Client: Which surface does my nanobody cover on its target, an Hpt domain-containing protein from Ruminococcus sp.?

Target: MITIEKLRDFGADVDDGLARCLEREDFYIMLVRKTIEDKRISLLEQQLKKGELTGAFDTAHELKGMYSNLALTPLTKPVTEMTELLRSRTDTDYTDLVNELKNKFERLCAL

Starting nanobody: QVQLQESGGGLVQAGGSLRLSCAASGNTGRIFSTGWYRQAPGKEREFVAAINRNPFSDYADSVKGRFTISRDNAKNTVYLQMNSLKPEDTAVYYCASERGKYWGQGTQVTVSS

Modelled complex:
Amino acid sequence: MITIEKLRDFGADVDDGLARCLEREDFYIMLVRKTIEDKRISLLEQQLKKGELTGAFDTAHELKGMYSNLALTPLTKPVTEMTELLRSRTDTDYTDLVNELKNKFERLCAL
Amino acid sequence: QVQLQESGGGLVQAGGSLRLSCAASGNTGRIFSTGWYRQAPGKEREFVAAINRNPFSDYADSVKGRFTISRDNAKNTVYLQMNSLKPEDTAVYYCASERGKYWGQGTQVTVSS
């Protein structure tokens, strides 16, 4: 069961996240659960493996917006870095960043 | 700076409908979530409904199935469609954003039996 304290221990800035969600804990937690259902990390990984850097930028940028609006800092951090590299279409090895994002996402899902 | 302006309140018979509007102006790019609250005379302000940008929405149990919150991004406006109104829905309705930092002035809804 996801709780405010588990999200804080995960590394979310829960004070900021609650502020964005009208100080309503159940609304904030419901929105976090919706991010767990989102499949765009898998899409991003596929796009990067195929070298589809424009699509990958769009996907990373969408993920960054979603995570930052909920103050999910452990996810926002690697995806922001990917977004900035992809903004200039930098063709580099994204494996470490993708693995960091996936590992933090798995931790969020285990709450 | 964000300003919120409610409209659409009024007097209606039980069973009737009203649509409230919450128009946002100013630096609206900061608004992630908008909510409706209500306050009846002598009672504490209570939550009614909320919506975010996605949009996802949530409702108080007392209004679920009768009220619908929605948004029009082009107009920076959030709506509350209130159907099957009951005398118990009589209150001043407020819209609010972001930690209650921005509130509208309120709009009166009166449901007569």
């Amino acid at each position: 069961m996801i709780t405010i304290e588990k999200l804080r221990d995960f590394g979310a800035d829960v004070d900021d996240g609650l502020a964005r969600c009208l100080e309503r804990e159940d609304f904030y937690i419901m929105l976090v659960r919706k991010t767990i259902e989102d499949k765009r990390i898998s899409l991003l990984e596929q796009q990067l493996k195929k070298g589809e850097l424009t699509g990958a930028f769009d996907t990373a940028h969408e993920l960054k917006g979603m995570y930052s609006n909920l103050a999910l800092t452990p996810l926002t951090k690697p995806v922001t870095e990917m977004t900035e590299l992809l903004r200039s279409r930098t063709d580099t090895d994204y494996t470490d960043l993708v693995n960091e994002l996936k590992n933090k996402f798995e931790r969020l899902c285990a709450l | 700076q964000v300003q919120l302006q409610e409209s659409g309140g009024g007097l209606v018979q039980a069973g009737g409908s009203l649509r409230l509007s919450c128009a946002a102006s100013g630096n609206t790019g900061r608004i992630f979530s908008t909510g409706w609250y209500r306050q009846a005379p002598g009672k504490e302000r209570e939550f009614v409904a909320a919506i975010n940008r996605n949009p996802f929405s949530d409702y108080a149990d007392s209004v679920k199935g009768r009220f619908t919150i929605s948004r029009d991004n082009a107009k920076n406006t959030v709506y509350l469609q209130m159907n099957s109104l009951k005398p118990e829905d009589t209150a001043v309705y407020y819209c609010a954003s972001e930690r209650g930092k921005y509130w509208g002035q309120g709009t009166q809804v009166t449901v007569s039996s």

Consultant: It covers a mostly helical patch. The target's L22, F27, M30, L31 and L70 offer hydrophobic surface, with the charged R20, R24, D26 and K34 among them. Nanobody numbering is sequential along the chain. All structures and binding effects here are predictions, not measurements.

Client: The first round is G35A+S57T. The binder's G35 grazes target L22, and its S57 grazes M30. Is it correct that this outperforms the start?

Consultant: No, it is predicted to do far worse, with no reliable bound arrangement. Both mutations add bulk where room may be scarce, but either could be responsible.

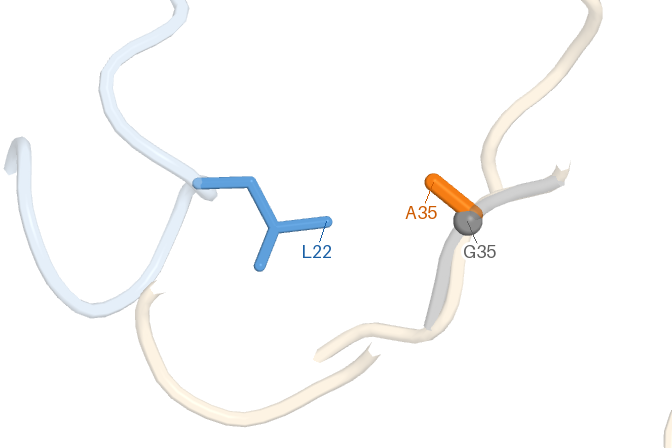
G35A beside target L22, with the old side chain in gray, the new one in orange and target residues in blue. Each close-up shows one of several predicted models, with close polar atoms joined by dashes; a bond that most other predictions lack is treated as absent in the text.

Client: Rate T34S+D58N. In the binder, T34 brushes target L22, while D58 rests on F27 near the like-charged D26.

Consultant: Beneficial, by prediction, so this becomes the working design. N58 stays on F27 and hydrogen-bonds to D26, while S34 still only brushes L22. The binder's N52 gains contact with F27, and its S33 loses L22. Replacing repulsion with a hydrogen bond is a plausible reason, though neither mutation appears alone.

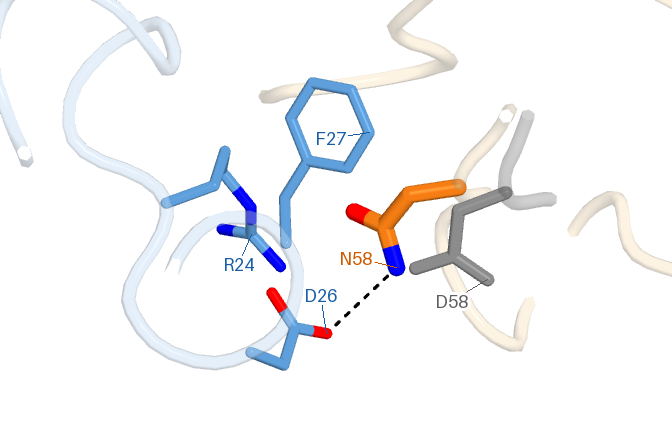
D58N with target R24, D26 and F27.

Client: Evaluate N52T, where the CDR2 asparagine lies against target F27 and L31: better, worse or equivalent?

Consultant: Equivalent, as modelled, so N52 stays. Threonine keeps F27 and lets go of L31, suggesting that this L31 contact matters little.

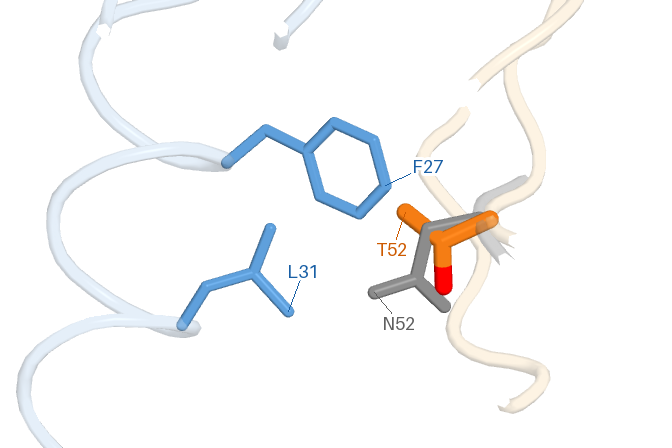
N52T with target F27 and L31.

Client: Does F32W+S33D tend to improve or spoil binding? In CDR1, F32 sits against target R20, L31, N69 and L70, and S33 hydrogen-bonds to the R20 backbone.

Consultant: It is predicted to spoil it badly, leaving no trustworthy pose. Aspartate may suit that backbone contact poorly, or the larger ring may crowd the site. This round cannot separate them.

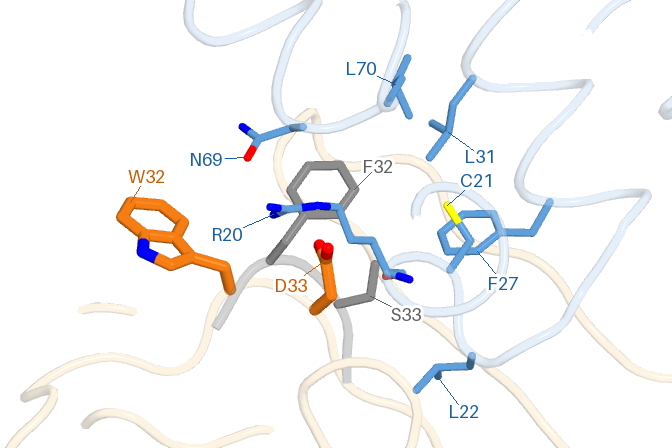
F32W+S33D overlaid on the earlier design's pose, near target R20, L31, N69 and L70.

Client: What would you anticipate from G100H? This CDR3 glycine has no lasting target contact.

Consultant: A large predicted improvement, and it joins the working design. H100 only skims target L22 and E23, but the binder's A50 now meets L22, and both N58 and the Y59 backbone hydrogen-bond to R24. Replacing a flexible glycine may steady CDR3 and seat the whole binder better.

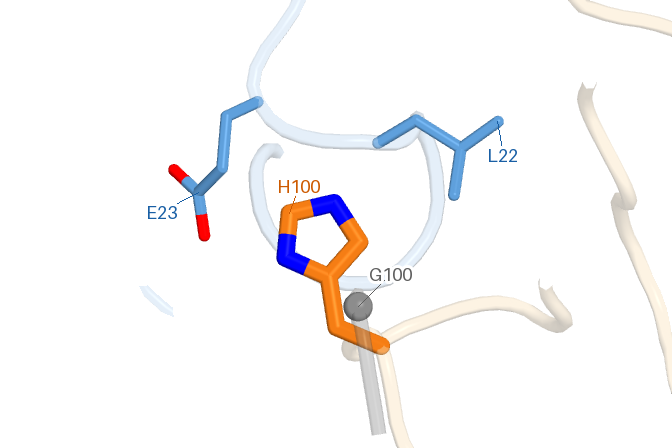
G100H with target L22 and E23.

Client: Any penalty from G35S+R99Q? The binder's G35 grazes target L22. Its R99 forms a salt bridge with D16, shares a backbone hydrogen bond with A19, and leans on A19 and the like-charged R20.

Consultant: Yes, a heavy predicted penalty, with no dependable pose. Glutamine cannot form the salt bridge, and serine may crowd position 35. Either could account for it.

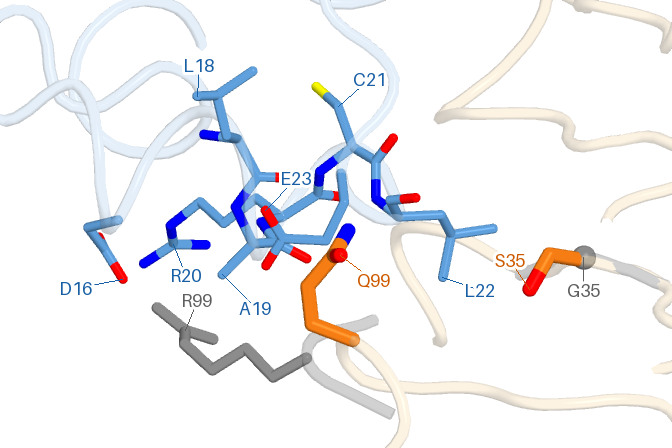
G35S+R99Q overlaid on the earlier design's pose, near target D16, A19, R20 and L22.

Client: In CDR2, F56 lies across target M30, L31 and K34. Is it correct that F56R beats the working design?

Consultant: No, predicted binding is far worse, and no convincing complex emerges. Arginine probably serves the hydrophobic patch poorly while bringing positive charge toward K34.

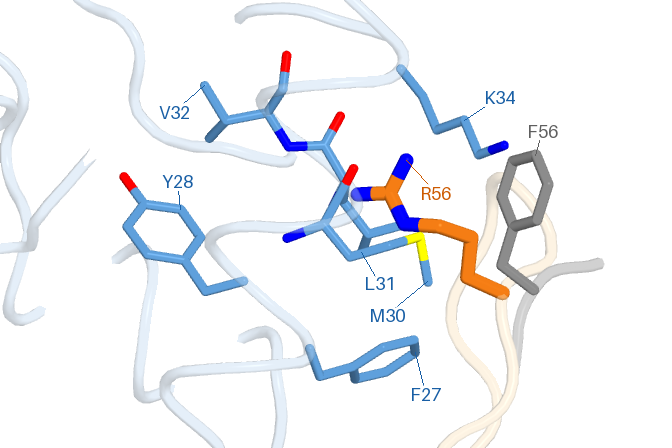
F56R overlaid on the earlier design's pose, near target M30, L31 and K34.

Client: Rate I51W+S57V. Both CDR2 residues lightly touch target F27, and S57 also brushes M30.

Consultant: Most likely very harmful, as the prediction finds no reliable pose. Such faint contacts explain little. Tryptophan could distort the loop, or a branched side chain may fit poorly at 57.

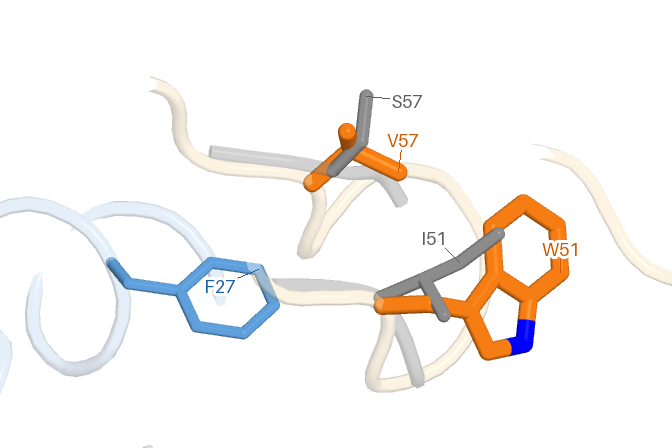
I51W+S57V overlaid on the earlier design's pose, near target F27.

Client: Evaluate F32R, replacing the binder's ring against target R20, L31, N69 and L70.

Consultant: A far worse binder, by prediction. R32 makes only a hydrogen bond to N69, and the salt bridge between binder E98 and target R20 disappears. One polar contact apparently cannot replace the ring's broad packing.

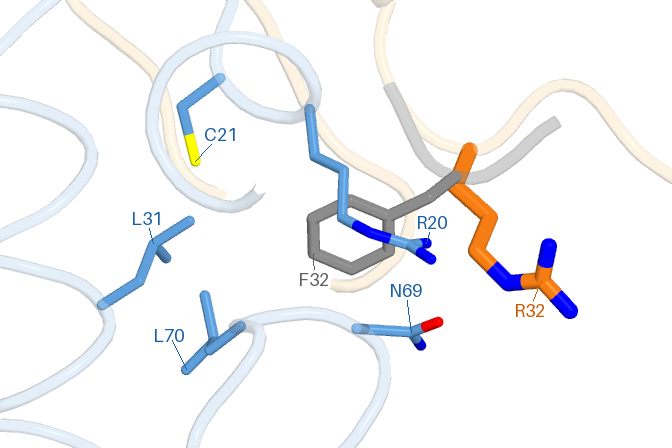
F32R with target R20, L31, N69 and L70.

Client: Does N58S help or hurt? The binder's N58 hydrogen-bonds to target R24 and D26 and rests on F27.

Consultant: Seemingly neither in the prediction, so N58 stays. Serine keeps the D26 bond and F27 contact. Both R24 hydrogen bonds go, and H100 replaces A50 against L22. A neutral hydrogen-bond donor facing D26 may be what counts.

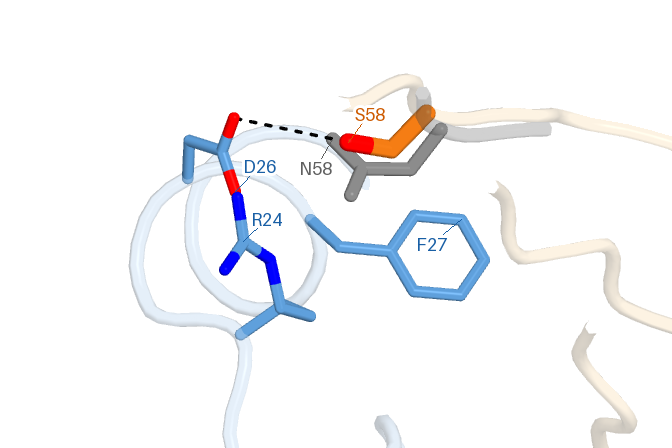
N58S with target R24, D26 and F27.

Client: What would you expect from R99W, at the binder arginine that pairs with target D16 and lies along A19 and R20?

Consultant: A predicted decline. Tryptophan retains the packing and the A19 backbone bond, but the salt bridge goes, as does binder Y59's bond to R24. Pairing with D16 seems worth the cost of sitting near the positive R20.

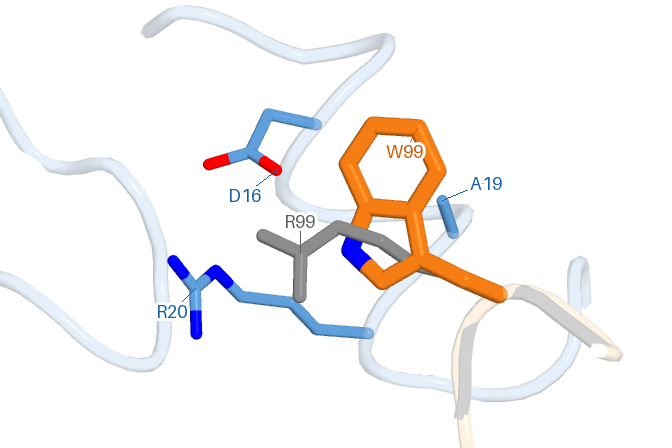
R99W with target D16, A19 and R20.

Client: Any penalty from E98M? This CDR3 glutamate lies against target R20 and forms a salt bridge with it.

Consultant: Yes, a large one is predicted. Methionine merely skims A19 and L22, and the binder also loses contacts from A50 to L22, N52 to F27 and N58 to R24. The charge pair probably anchors more than its immediate surroundings.

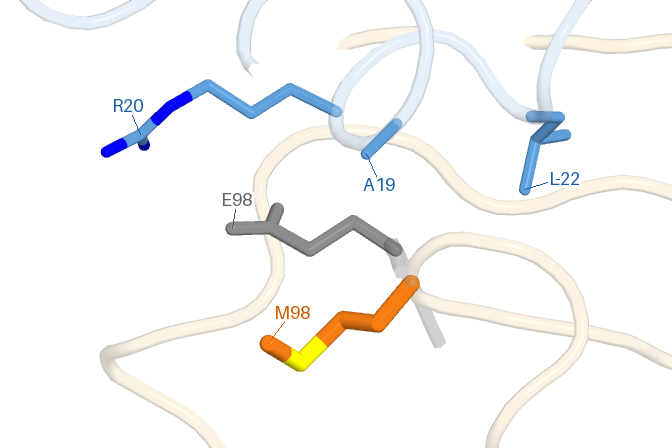
E98M with target A19, R20 and L22.

Client: Is it correct that N52F improves on the binder's asparagine against target F27 and L31?

Consultant: No, it underperforms in the prediction. The ring reaches C21, F27, L31, N69 and L70, but the binder's F32 loses L31 and L70, and A50 loses L22. The two rings appear to compete for one surface, which new contacts from S33 and E98 do not offset.

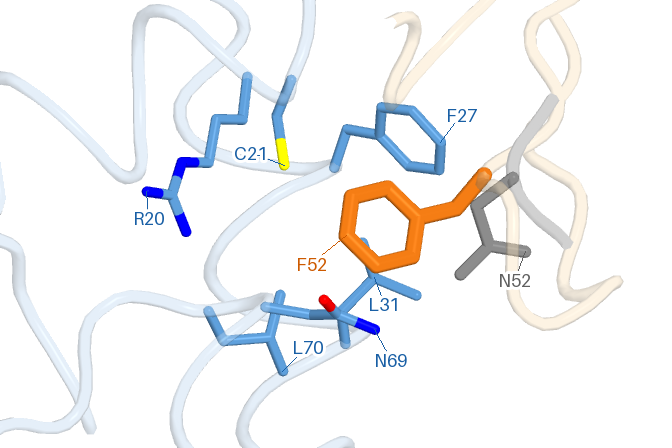
N52F with target C21, F27, L31, N69 and L70.

Client: Rate E98H, again at the binder's salt-bridge partner for target R20.

Consultant: Very harmful, as computed. Histidine still rests on R20 but forms no salt bridge, and the A50 contact with L22 and both R24 hydrogen bonds vanish. Together with methionine, this suggests the negative charge is what matters.

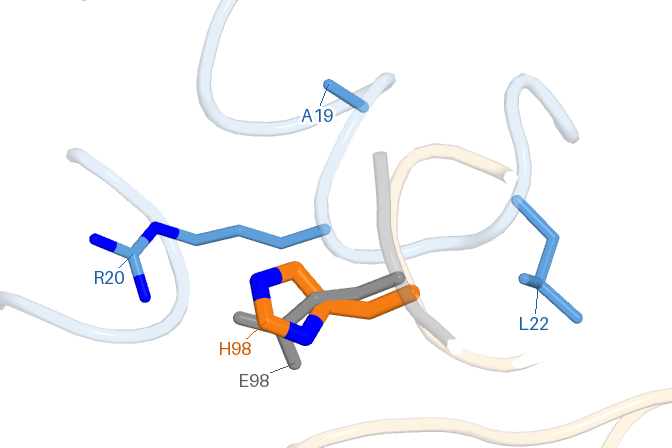
E98H with target A19, R20 and L22.

Client: Evaluate A50L. The CDR2 alanine nestles against target L22 and F27.

Consultant: A worse binder, as modelled. Leucine keeps both contacts and adds R24, while binder F56 gains F27. The contacts do not explain the decline, though the extra bulk may strain a snug fit.

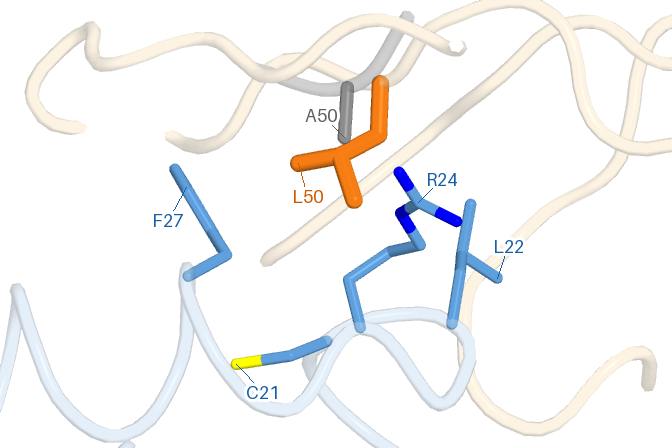
A50L with target L22, R24 and F27.

Client: Does N52K improve or spoil things, where the binder's asparagine meets target F27 and L31?

Consultant: It is expected to spoil binding severely, with no credible pose. A long, charged side chain probably fits badly against these hydrophobic residues. Of the replacements here, only the compact threonine holds level.

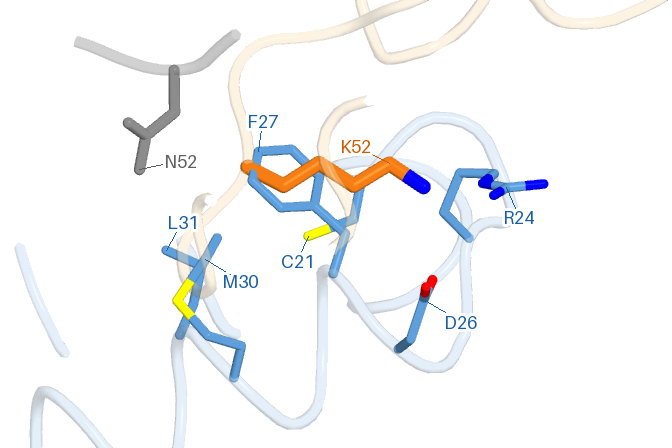
N52K overlaid on the earlier design's pose, near target F27 and L31.

Client: What would you anticipate from F32W alone? The binder's F32 still touches target R20, L31, N69 and L70.

Consultant: A predicted improvement, so it enters the working design. Tryptophan keeps R20, L31 and N69 and trades L70 for C21, its broader ring probably filling the site better. That points to S33D as the trouble in the earlier pair, although that design also lacked H100.

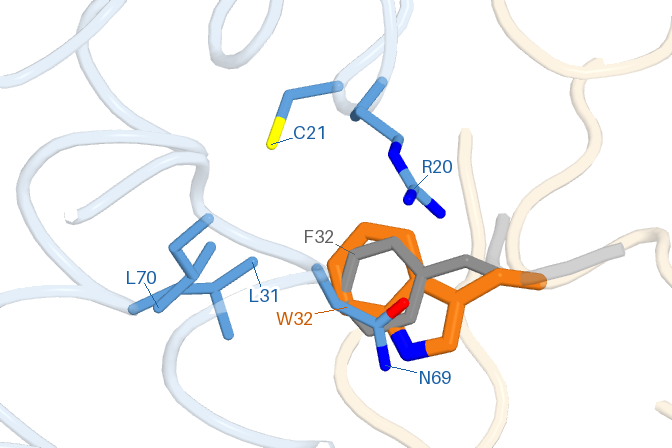
F32W with target R20, C21, L31, N69 and L70.

Client: Any penalty from N54D+F56D? In CDR2, N54 has no persistent target contact, while F56 covers M30, L31 and K34.

Consultant: Yes, a severe predicted penalty, and no reliable pose remains. Losing the ring is the likelier cause, given F56R, but N54D may contribute.

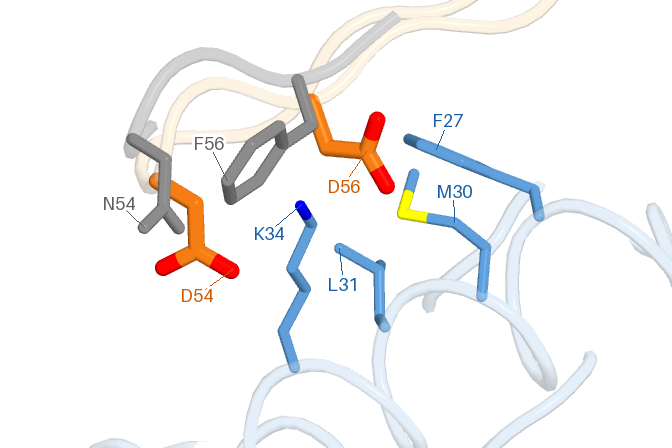
N54D+F56D overlaid on the earlier design's pose, near target M30, L31 and K34.

Client: Which design comes out best overall?

Consultant: The one carrying F32W+T34S+D58N+G100H. It is predicted to bind far better than the start, with a confidently modelled interface.

Final nanobody: QVQLQESGGGLVQAGGSLRLSCAASGNTGRIWSSGWYRQAPGKEREFVAAINRNPFSNYADSVKGRFTISRDNAKNTVYLQMNSLKPEDTAVYYCASERHKYWGQGTQVTVSS

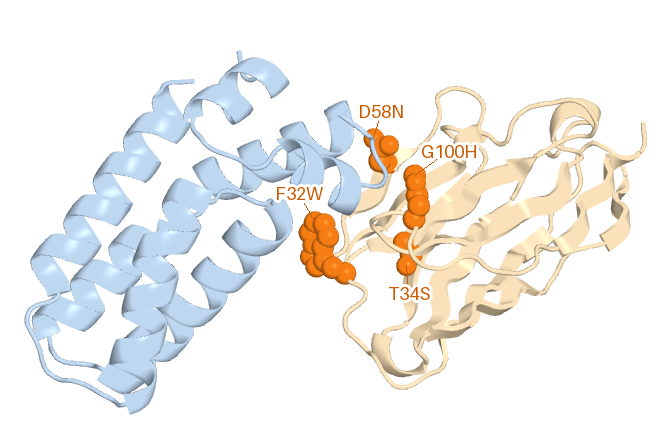
The final complex, with the target in pale blue, the binder in pale orange and side chains that differ from the start as orange spheres.

Client: What does this target want from a binder?

Consultant: The predictions favor two aromatic anchors: binder position 32, preferably tryptophan, against target R20, C21, L31 and N69, and F56 across M30, L31 and K34. They also favor two salt bridges, from binder E98 to target R20 and from binder R99 to target D16.

Around these, they prefer a neutral hydrogen-bond donor such as asparagine or serine at 58 facing target D26, histidine over glycine at 100, and compact residues at 50 and 52 beside target F27. Binder S33 is best kept for its bond to the R20 backbone.

They argue against charged replacements at 32, 52 and 56, bulk at 50 or 52, and giving up either salt bridge. Changes at 33, 35, 51, 54 and 57 deserve caution, though each fares badly only as half of a pair.